Designing a minibinder against a clostridial DUF1320 protein

A leucine flanked by lysines on a target helix marks the middle of this site, with a second helix and a loop close by. The target is a DUF1320 domain-containing protein from Clostridia, and the binder is a helical minibinder of 70 residues. All structures and binding effects here are model predictions, and experiments could show otherwise.

Target sequence: MYCTLADLEKRLDRQKLIEISNDRDNPVLDDQGNPTVNEANVNMAIEEAGAEMDTYLGRRYPVPLSPVPDVVVKLAVDIAIYNLFSRGWMQQEDQTIYTRYRGAIKLLEKMASGKVQLPGREQGIVVRAPAKVFGDDFRKAYD

Starting binder: SKKEKKKEKAKKILEKMGIEVENIEEFIENVELMSQYEELMEEFLKKYNGGNKKDAKFLKKLLKEVLKED

Predicted starting complex, target first:
């Protein structure tokens, strides 16, 4: 995991976080019966963000990263917010959330290819993505 | 176009600081992608400033101003 619920709370207004973290028909309720943050859904979105990020970062760095660089926390927050938003029950298009997600993925792609480096980290060839395949059948002589 | 004007302004900043880039379009794309990730932008810009953190921060501020100018 590269970020926490607290990191999302710093980024989003609490009412927005309650809205995107809950299912439409069955929000998590606090002791007074009011909707509150669905922490289980937030934690799942965070875990999924970290797993996706590791598929890129693992091409150049030992994953999971430790300590977690501040920029990696920010990327994870942007991806986790998108994961919560895209759960499908909200029919709202939010261009900022989508734009930040796409930007985060593009940066991760550039990190995987070595075009962009994390601050203060030595790049190492530790683990390539599992699908680094070089074979004649795979290319079929098109290339 | 606004994209071409941003490119020309960024190019002037790079020239004033004596910085050459291989691909100005890719450089600008990277800076724009990093606009929300200042530490990453600073690390990226350091490779054009001989590793000088202070100069990278200065360049970052100038580029962010140009990219806002619409």
């Amino acid at each position: 995991m590269y970020c926490t619920l607290a990191d999302l709370e710093k980024r989003l207004d609490r009412q927005k976080l309650i809205e995107i973290s809950n299912d439409r028909d069955n929000p998590v309720l606090d002791d007074q019966g009011n909707p509150t943050v669905n922490e289980a859904n937030v934690n799942m979105a965070i875990e999924e963000a970290g797993a996706e990020m590791d598929t890129y970062l693992g091409r150049r760095y030992p994953v999971p990263l430790s300590p977690v660089p501040d920029v990696v926390v920010k990327l994870a927050v942007d991806i986790a917010i998108y994961n919560l938003f895209s759960r499908g029950w909200m029919q709202q298009e939010d261009q900022t959330i989508y734009t930040r997600y796409r930007g985060a993925i593009k940066l991760l792609e550039k990190m995987a290819s070595g075009k962009v480096q994390l601050p203060g980290r030595e790049q190492g060839i530790v683990v390539r993505a599992p699908a680094k395949v070089f074979g004649d059948d795979f290319r079929k002589a098109y290339d | 176009s606004k994209k071409e004007k941003k490119k020309e302004k960024a190019k002037k900043i790079l020239e004033k600081m004596g910085i050459e880039v291989e691909n100005i379009e890719e450089f600008i794309e990277n800076v724009e992608l990093m606009s929300q990730y200042e530490e990453l932008m600073e690390e990226f810009l350091k490779k054009y400033n001989g590793g000088n953190k202070k100069d990278a921060k200065f360049l970052k501020k100038l580029l962010k101003e140009v990219l806002k100018e619409d």

Each variant is built on the working design, the best so far, and compared with it. Mutations are always in the binder, and the residues they contact belong to the target.

1. Q: Binder Tyr37, in a loop, rests against target Val71, Lys74, Leu75 and Leu107 and hydrogen bonds to Asp78. Is Tyr37Trp tolerated without loss of predicted affinity? A: No, predicted affinity falls, and the variant cannot be placed reliably on the target. In this setting, the larger ring may fit poorly or miss the bond to Asp78.

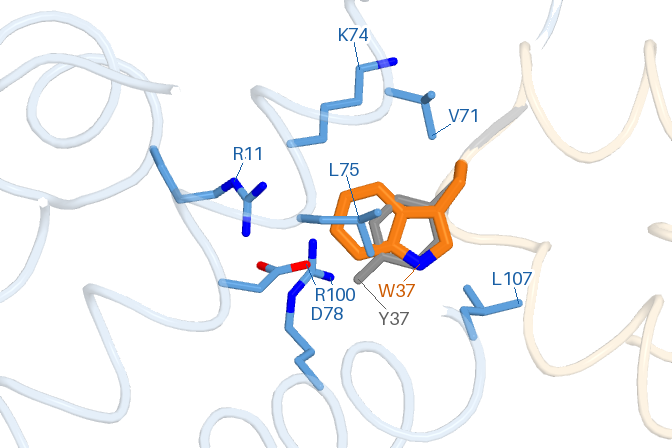
Tyr37Trp near target Val71, Lys74 and Asp78, with the old side chain gray, the new one orange and target residues blue. Dashes in these pictures mark polar contacts in a single prediction; only those that persist from model to model count as bonds in the text.

2. Q: Binder Glu39, on helix 3, forms a salt bridge with target Lys74 but lies near the like-charged Asp70. Is Glu39Ile expected to increase affinity? A: No, a decrease is expected, and the pose is uncertain. Isoleucine removes the repulsion, but probably offers too little in exchange for the salt bridge.

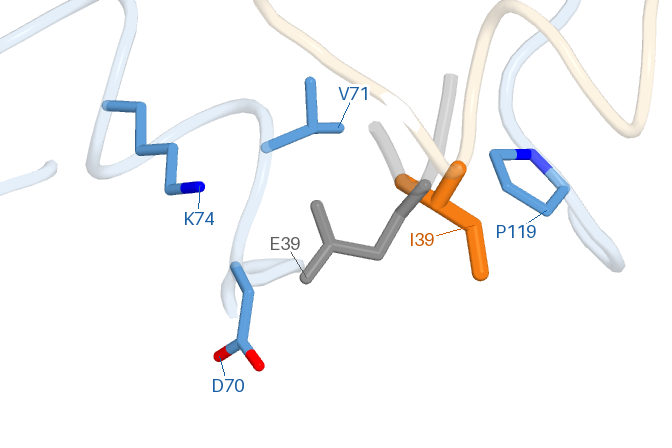
Glu39Ile with target Asp70, Val71 and Lys74.

3. Q: Next to Glu39 and its salt bridge, binder Leu40 nestles among target Val71, Leu107, Met111 and Val116. Is Glu39Gln/Leu40Val predicted to bind worse than the working design? A: Yes, worse, with no dependable pose. Glutamine gives up the charge and valine has less reach into the hydrophobic patch, so either could be responsible.

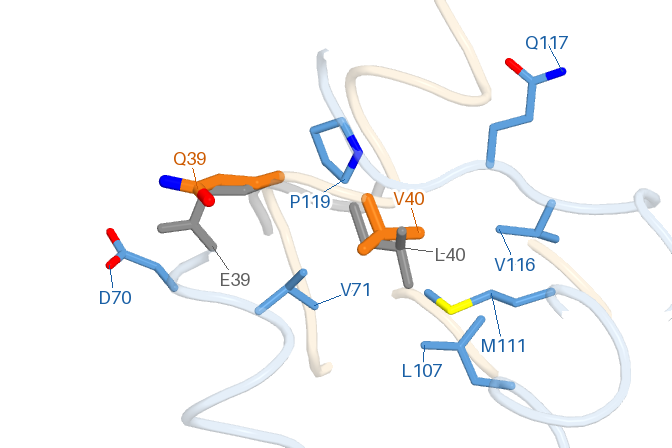
Glu39Gln/Leu40Val with target Asp70, Val71, Leu107 and Val116.

4. Q: Binder Glu26, on helix 2, pairs with target Lys115, while Leu40 fills the hydrophobic patch. What does Glu26Trp/Leu40His do to complex formation? A: It is predicted to be strongly disfavored, and no clear arrangement emerges. Losing a charge pair while putting a polar ring among nonpolar side chains is a plausible cause.

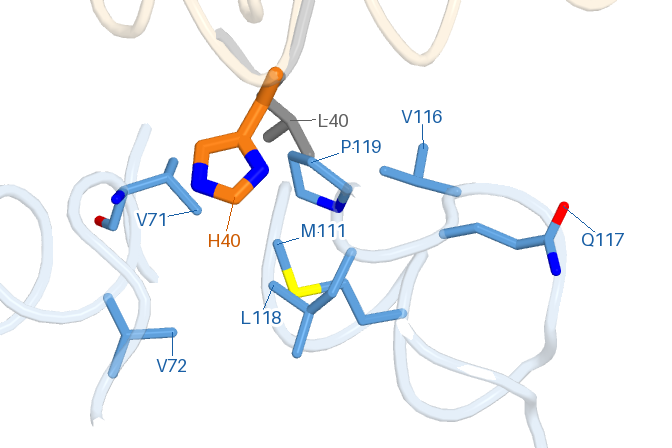
Leu40His with target Val71, Met111 and Val116.

5. Q: Binder Tyr37 and Glu39 both touch target Lys74, one by packing and one by charge. Is Tyr37Met/Glu39Arg worth making? A: Probably not; binding is predicted to fall sharply, leaving the pose unresolved. Methionine lacks the ring and hydroxyl, and arginine may repel Lys74 even though it could suit Asp70.

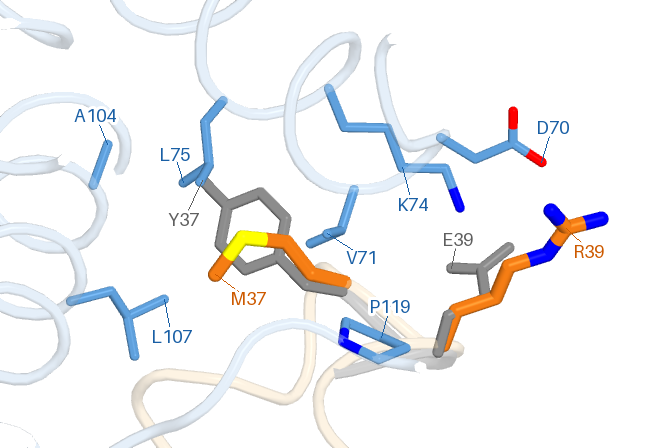
Tyr37Met/Glu39Arg with target Asp70, Val71, Lys74 and Leu107.

6. Q: Binder Glu29 makes a salt bridge with target Lys110, and Glu43 leans on Pro119. Can the binder take Glu29Val/Glu43Gln and keep its predicted affinity? A: No, affinity is predicted to drop, and the placement is doubtful. The lost salt bridge is the likelier cause, since glutamine keeps the shape of glutamate, but the pair is not separated here.

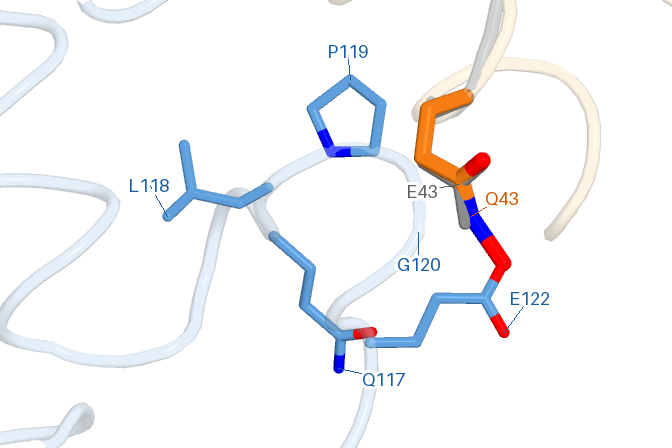
Glu43Gln with target Gln117, Leu118 and Pro119.

7. Q: Binder Asn30 lies against target Lys110 and hydrogen bonds to it, while Tyr37 and Glu39 meet the helix carrying Lys74. Should Asn30Asp/Tyr37Asp/Glu39His raise affinity? A: No, a decrease is expected, without a trustworthy pose. Aspartate at 37 would put charge where a ring covers nonpolar surface, though all three mutations may contribute.

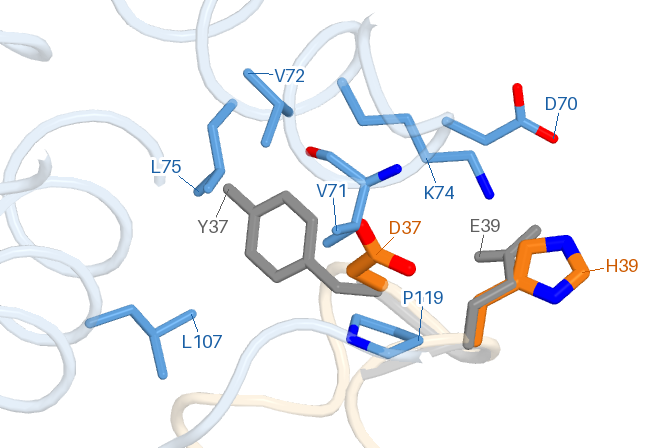
Tyr37Asp and Glu39His with target Val71, Lys74 and Leu107.

8. Q: Binder Glu26 pairs with target Lys115, Asn30 bonds to Lys110, and Leu40 sits in the hydrophobic patch. Is Glu26Asp/Asn30Leu/Leu40Gln a poorer binder in the model? A: Yes, and its position on the target is unclear. A polar amide may suit the patch badly, and the shorter acid may struggle to reach Lys115. The effect of leucine at 30 cannot be read separately.

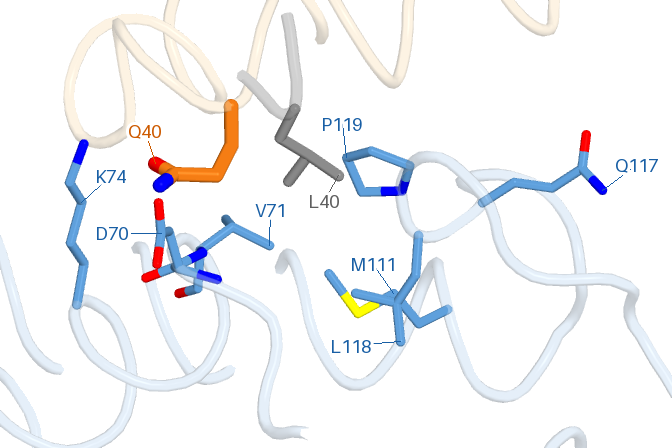
Leu40Gln with target Val71, Met111 and Leu118.

9. Q: Binder Asn30 has target Lys110 as its partner, through both packing and a hydrogen bond. How does Asn30Ile affect complex formation? A: It is predicted to be favored, and this variant becomes the working design. The binder shifts, Ile30 packs against Lys110 and Val116, and Glu26 now also lies along Lys115. Covering the valine and the hydrocarbon stem of the lysine seems to be worth more than the hydrogen bond.

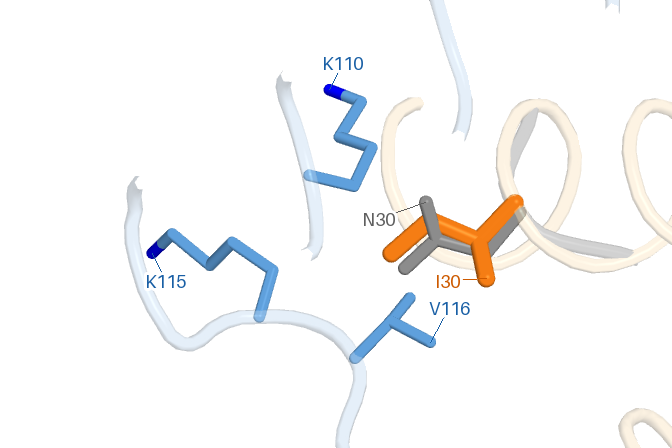
Asn30Ile with target Lys110, Lys115 and Val116.

10. Q: Binder Met34 contacts target Leu107 and Val116, and Tyr37 spans Val71, Lys74, Leu75, Asp78 and Leu107. Is Met34Ile/Tyr37Trp a useful move? A: Probably, yes. A gain in binding is predicted, and both mutations are carried forward. In a shifted pose, Ile34 keeps the partners of methionine, while Trp37 rests on Val71 and Lys74 without the Asp78 bond. Binder Leu40 trades Leu107 for Leu118, and binder Gln36 loses a hydrogen bond to Arg100. Tyr37Trp alone fares worse in variant 1, so Ile30, Ile34 or both may change how the large ring fits.

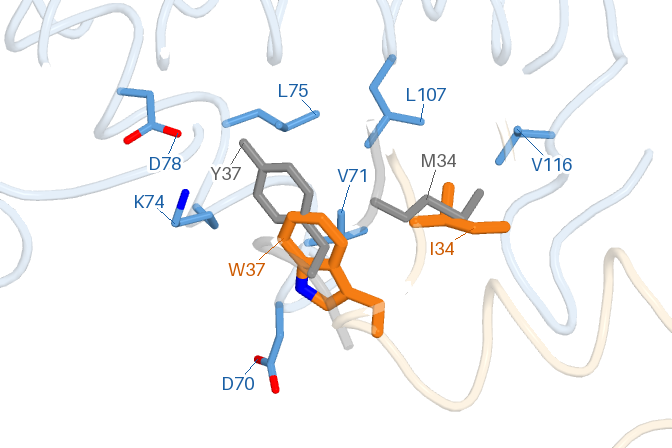
Met34Ile/Tyr37Trp with target Val71, Lys74, Leu107 and Val116.

11. Q: Binder Glu26 now forms salt bridges with target Lys110 and Lys115, while Phe44 only grazes Lys115. Is Glu26Ala/Phe44Met tolerated with predicted affinity intact? A: No, the predicted loss is large, and no convincing pose remains. Alanine cannot pair with either lysine, and Phe44 may help support the binder's own fold.

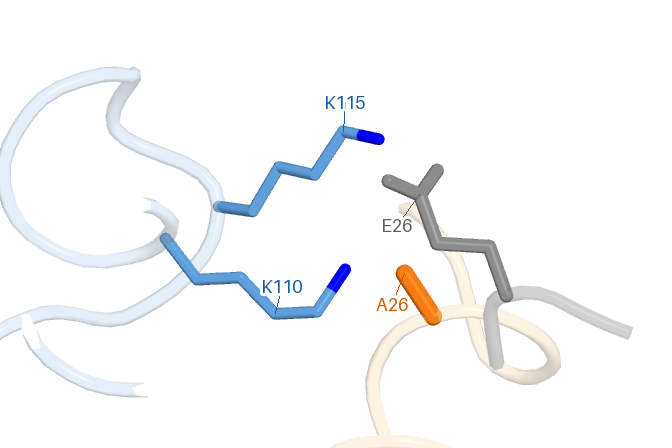
Glu26Ala with target Lys110 and Lys115.

12. Q: Binder Glu43 now just brushes target Gln117. Is Glu43Gln expected to increase affinity? A: No, essentially no change is expected, and Glu43 stays. Gln43 hydrogen bonds to the backbone of Gln117 and Leu118 and packs against Gln117 and Pro119, but binder Leu40 loses touch with Leu118. These changes may cancel. The result also points toward Glu29Val as the cost in variant 6, although the background differs.

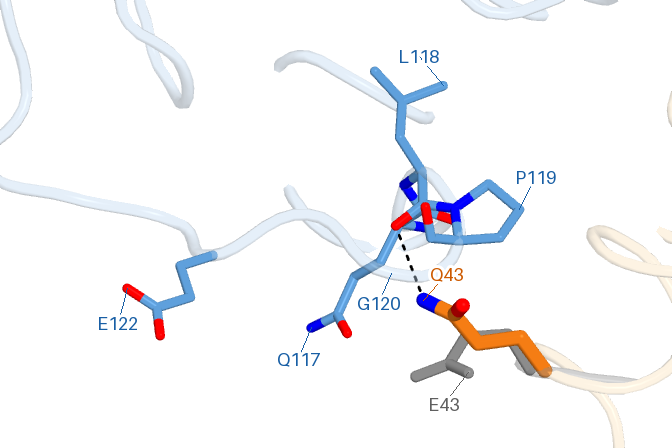
Glu43Gln with target Gln117, Leu118 and Pro119.

13. Q: Binder Ile34 sits on target Leu107 and Val116, and Phe44 makes only glancing contact with Lys115. Is Ile34Leu/Phe44Gln predicted to bind worse than the working design? A: Yes, much worse. Leu34 keeps the same partners, Gln44 touches Val116 and bonds to the Gln117 backbone, and binder Leu40 lets go of Leu118. These contacts hardly explain so large a drop; the cause may lie in side-chain shape at 34 or in packing within the binder.

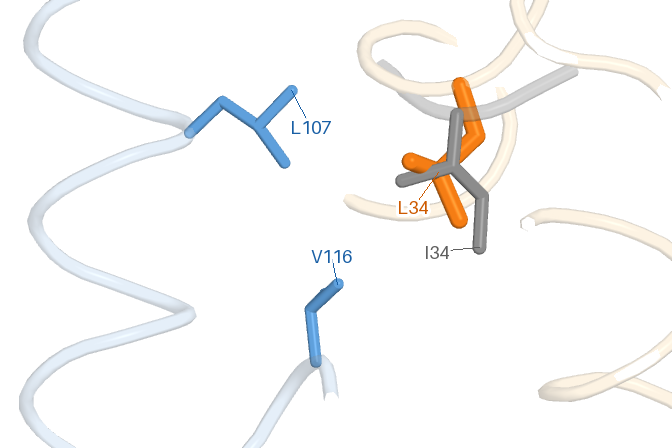
Ile34Leu with target Leu107 and Val116.

14. Q: On helix 2, binder Glu26 pairs with target Lys110 and Lys115, Leu33 touches Lys106, and Ile34 covers Leu107 and Val116. What follows for complex formation from Glu26Pro/Leu33Ile/Ile34Leu? A: It is predicted to be heavily disfavored, with no reliable docking. Proline removes the charge and may distort the helix. Ile34Leu also appears in variant 13, but is never tested alone.

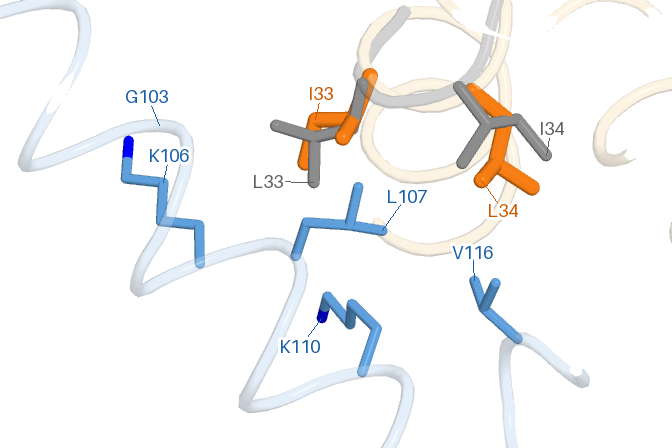
Leu33Ile and Ile34Leu with target Lys106, Leu107 and Val116.

15. Q: Binder Glu39 now only skims target Pro119, Lys47 hydrogen bonds to the Lys115 backbone, and Leu67, on helix 4, has no lasting target contact. Is Glu39Trp/Lys47Arg/Leu67Ile worth making? A: Probably, yes. A large gain in binding is predicted, and this becomes the working design. Trp39 packs against Val71 and Pro119 and hydrogen bonds to Asp70, Arg47 keeps the backbone bond, and Ile67 stays out of the interface. As the pose shifts, binder Glu29 gains a salt bridge with Lys106, Leu33 reaches Gly103, and Leu40 leaves Leu118. Tryptophan plausibly helps by offering a broad ring and a hydrogen bond donor where glutamate has already lost its lysine partner, but its share is not isolated.

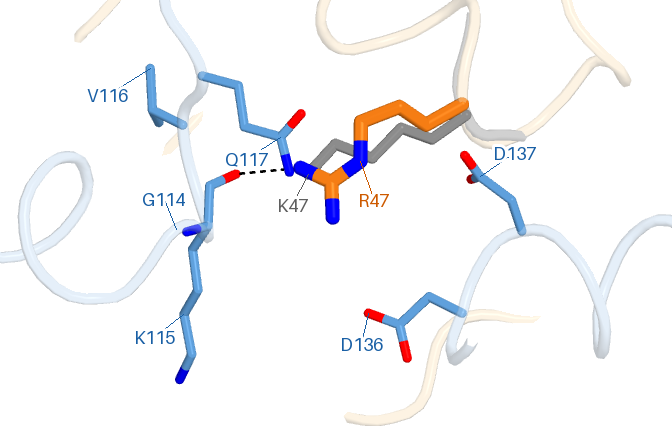
Lys47Arg with target Gly114, Lys115 and Val116.

16. Q: Binder Ile19, in a loop, has no regular target partner, Trp39 engages target Asp70, Val71 and Pro119, and Leu40 touches Val71 and Val116. Does predicted affinity survive Ile19Lys/Trp39Gln/Leu40Val? A: No, it falls steeply. The binder moves, Gln39 retains only Pro119, Val40 exchanges Val116 for Pro119, and binder Glu43 slips off Pro119. Smaller side chains probably cover the patch less well, though Lys19, still clear of the target, could also disturb the fold.

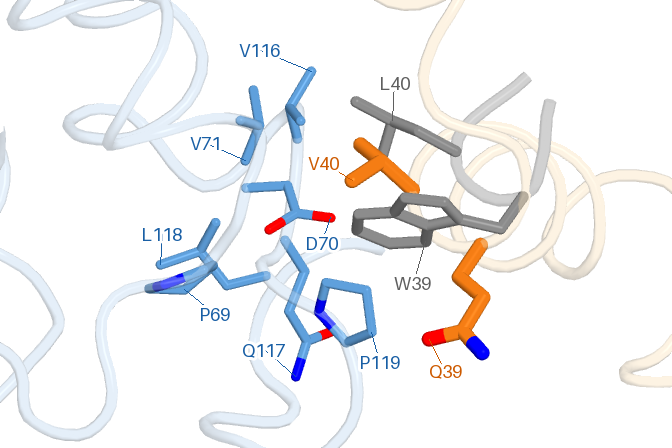
Trp39Gln/Leu40Val with target Asp70, Val71, Val116 and Pro119.

17. Q: Binder Leu33 lies over target Gly103, Lys106 and Leu107, Trp37 over Asp70, Val71 and Lys74, and Trp39 between Asp70, Val71 and Pro119. Is Leu33Asp/Trp37His/Trp39Tyr expected to strengthen binding? A: No, a large decrease is expected, and the pose cannot be trusted. A charge beside Leu107 and smaller rings around Val71 probably erode the hydrophobic contact.

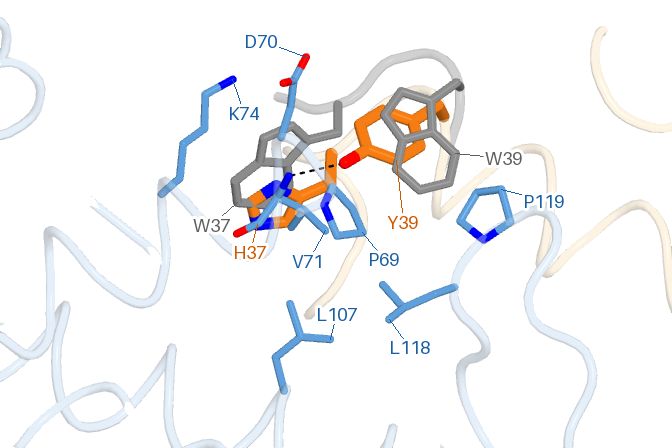
Trp37His and Trp39Tyr with target Asp70, Val71, Lys74 and Pro119.

18. Q: Binder Leu33 covers target Gly103, Lys106 and Leu107, and Trp39 bonds to Asp70 while touching Val71 and Pro119. Is Leu33Met/Trp39Tyr predicted to bind worse than the working design? A: Yes, worse, so neither mutation is kept. Tyr39 preserves those contacts and adds a bond to the Val71 backbone, while Met33 loses Gly103. In the shifted pose, binder Leu40, Glu43 and Arg47 gain contacts with Leu118, Gln117 and the Gly114 backbone, respectively. However, binder Glu29 loses its salt bridge to Lys110 and Ile34 leaves Leu107, so the losses along helix 2 may outweigh the gains.

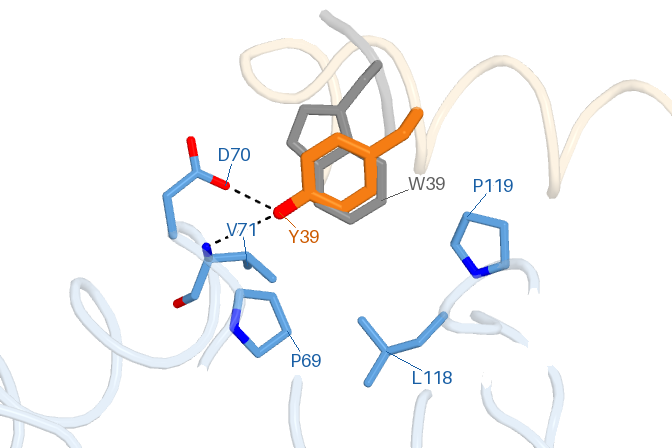
Trp39Tyr with target Asp70, Val71 and Pro119.

The best design overall is variant 15, which carries Asn30Ile/Met34Ile/Tyr37Trp/Glu39Trp/Lys47Arg/Leu67Ile. It is predicted to bind far better than the starting binder, with a confidently modelled interface.

Final binder: SKKEKKKEKAKKILEKMGIEVENIEEFIEIVELISQWEWLMEEFLKRYNGGNKKDAKFLKKLLKEVIKED

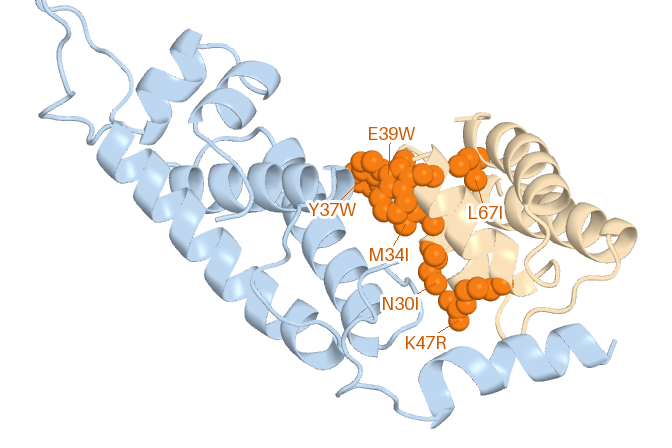
The final complex, with the target pale blue, the binder pale orange and side chains that differ from the start as orange spheres.

The predictions favor a hydrophobic center with charge pairs at its rim. Binder Ile30, Leu33, Ile34 and Leu40 together cover target Val71, Gly103, Leu107, Val116 and the neighboring lysine stems. Large aromatic rings suit binder positions 37 and 39 around target Val71, with Trp39 also reaching Pro119 and donating a hydrogen bond to Asp70. Tryptophan at 37 is favored only in the company of the isoleucines at 30 and 34.

At the rim, the predictions favor glutamates at binder positions 26 and 29, facing target Lys106, Lys110 and Lys115, and a long basic side chain at 47 to reach the Lys115 backbone. Position 43 accepts glutamate or glutamine in the one direct comparison.

The predictions argue against removing the acids at 26 and 29, putting small or polar residues at 33, 37 or 40, and replacing binder Phe44, although most of this evidence comes from combined mutations. They also give little reason to chase extra hydrogen bonds to the target's loop at the expense of packing on Leu107 and Val116.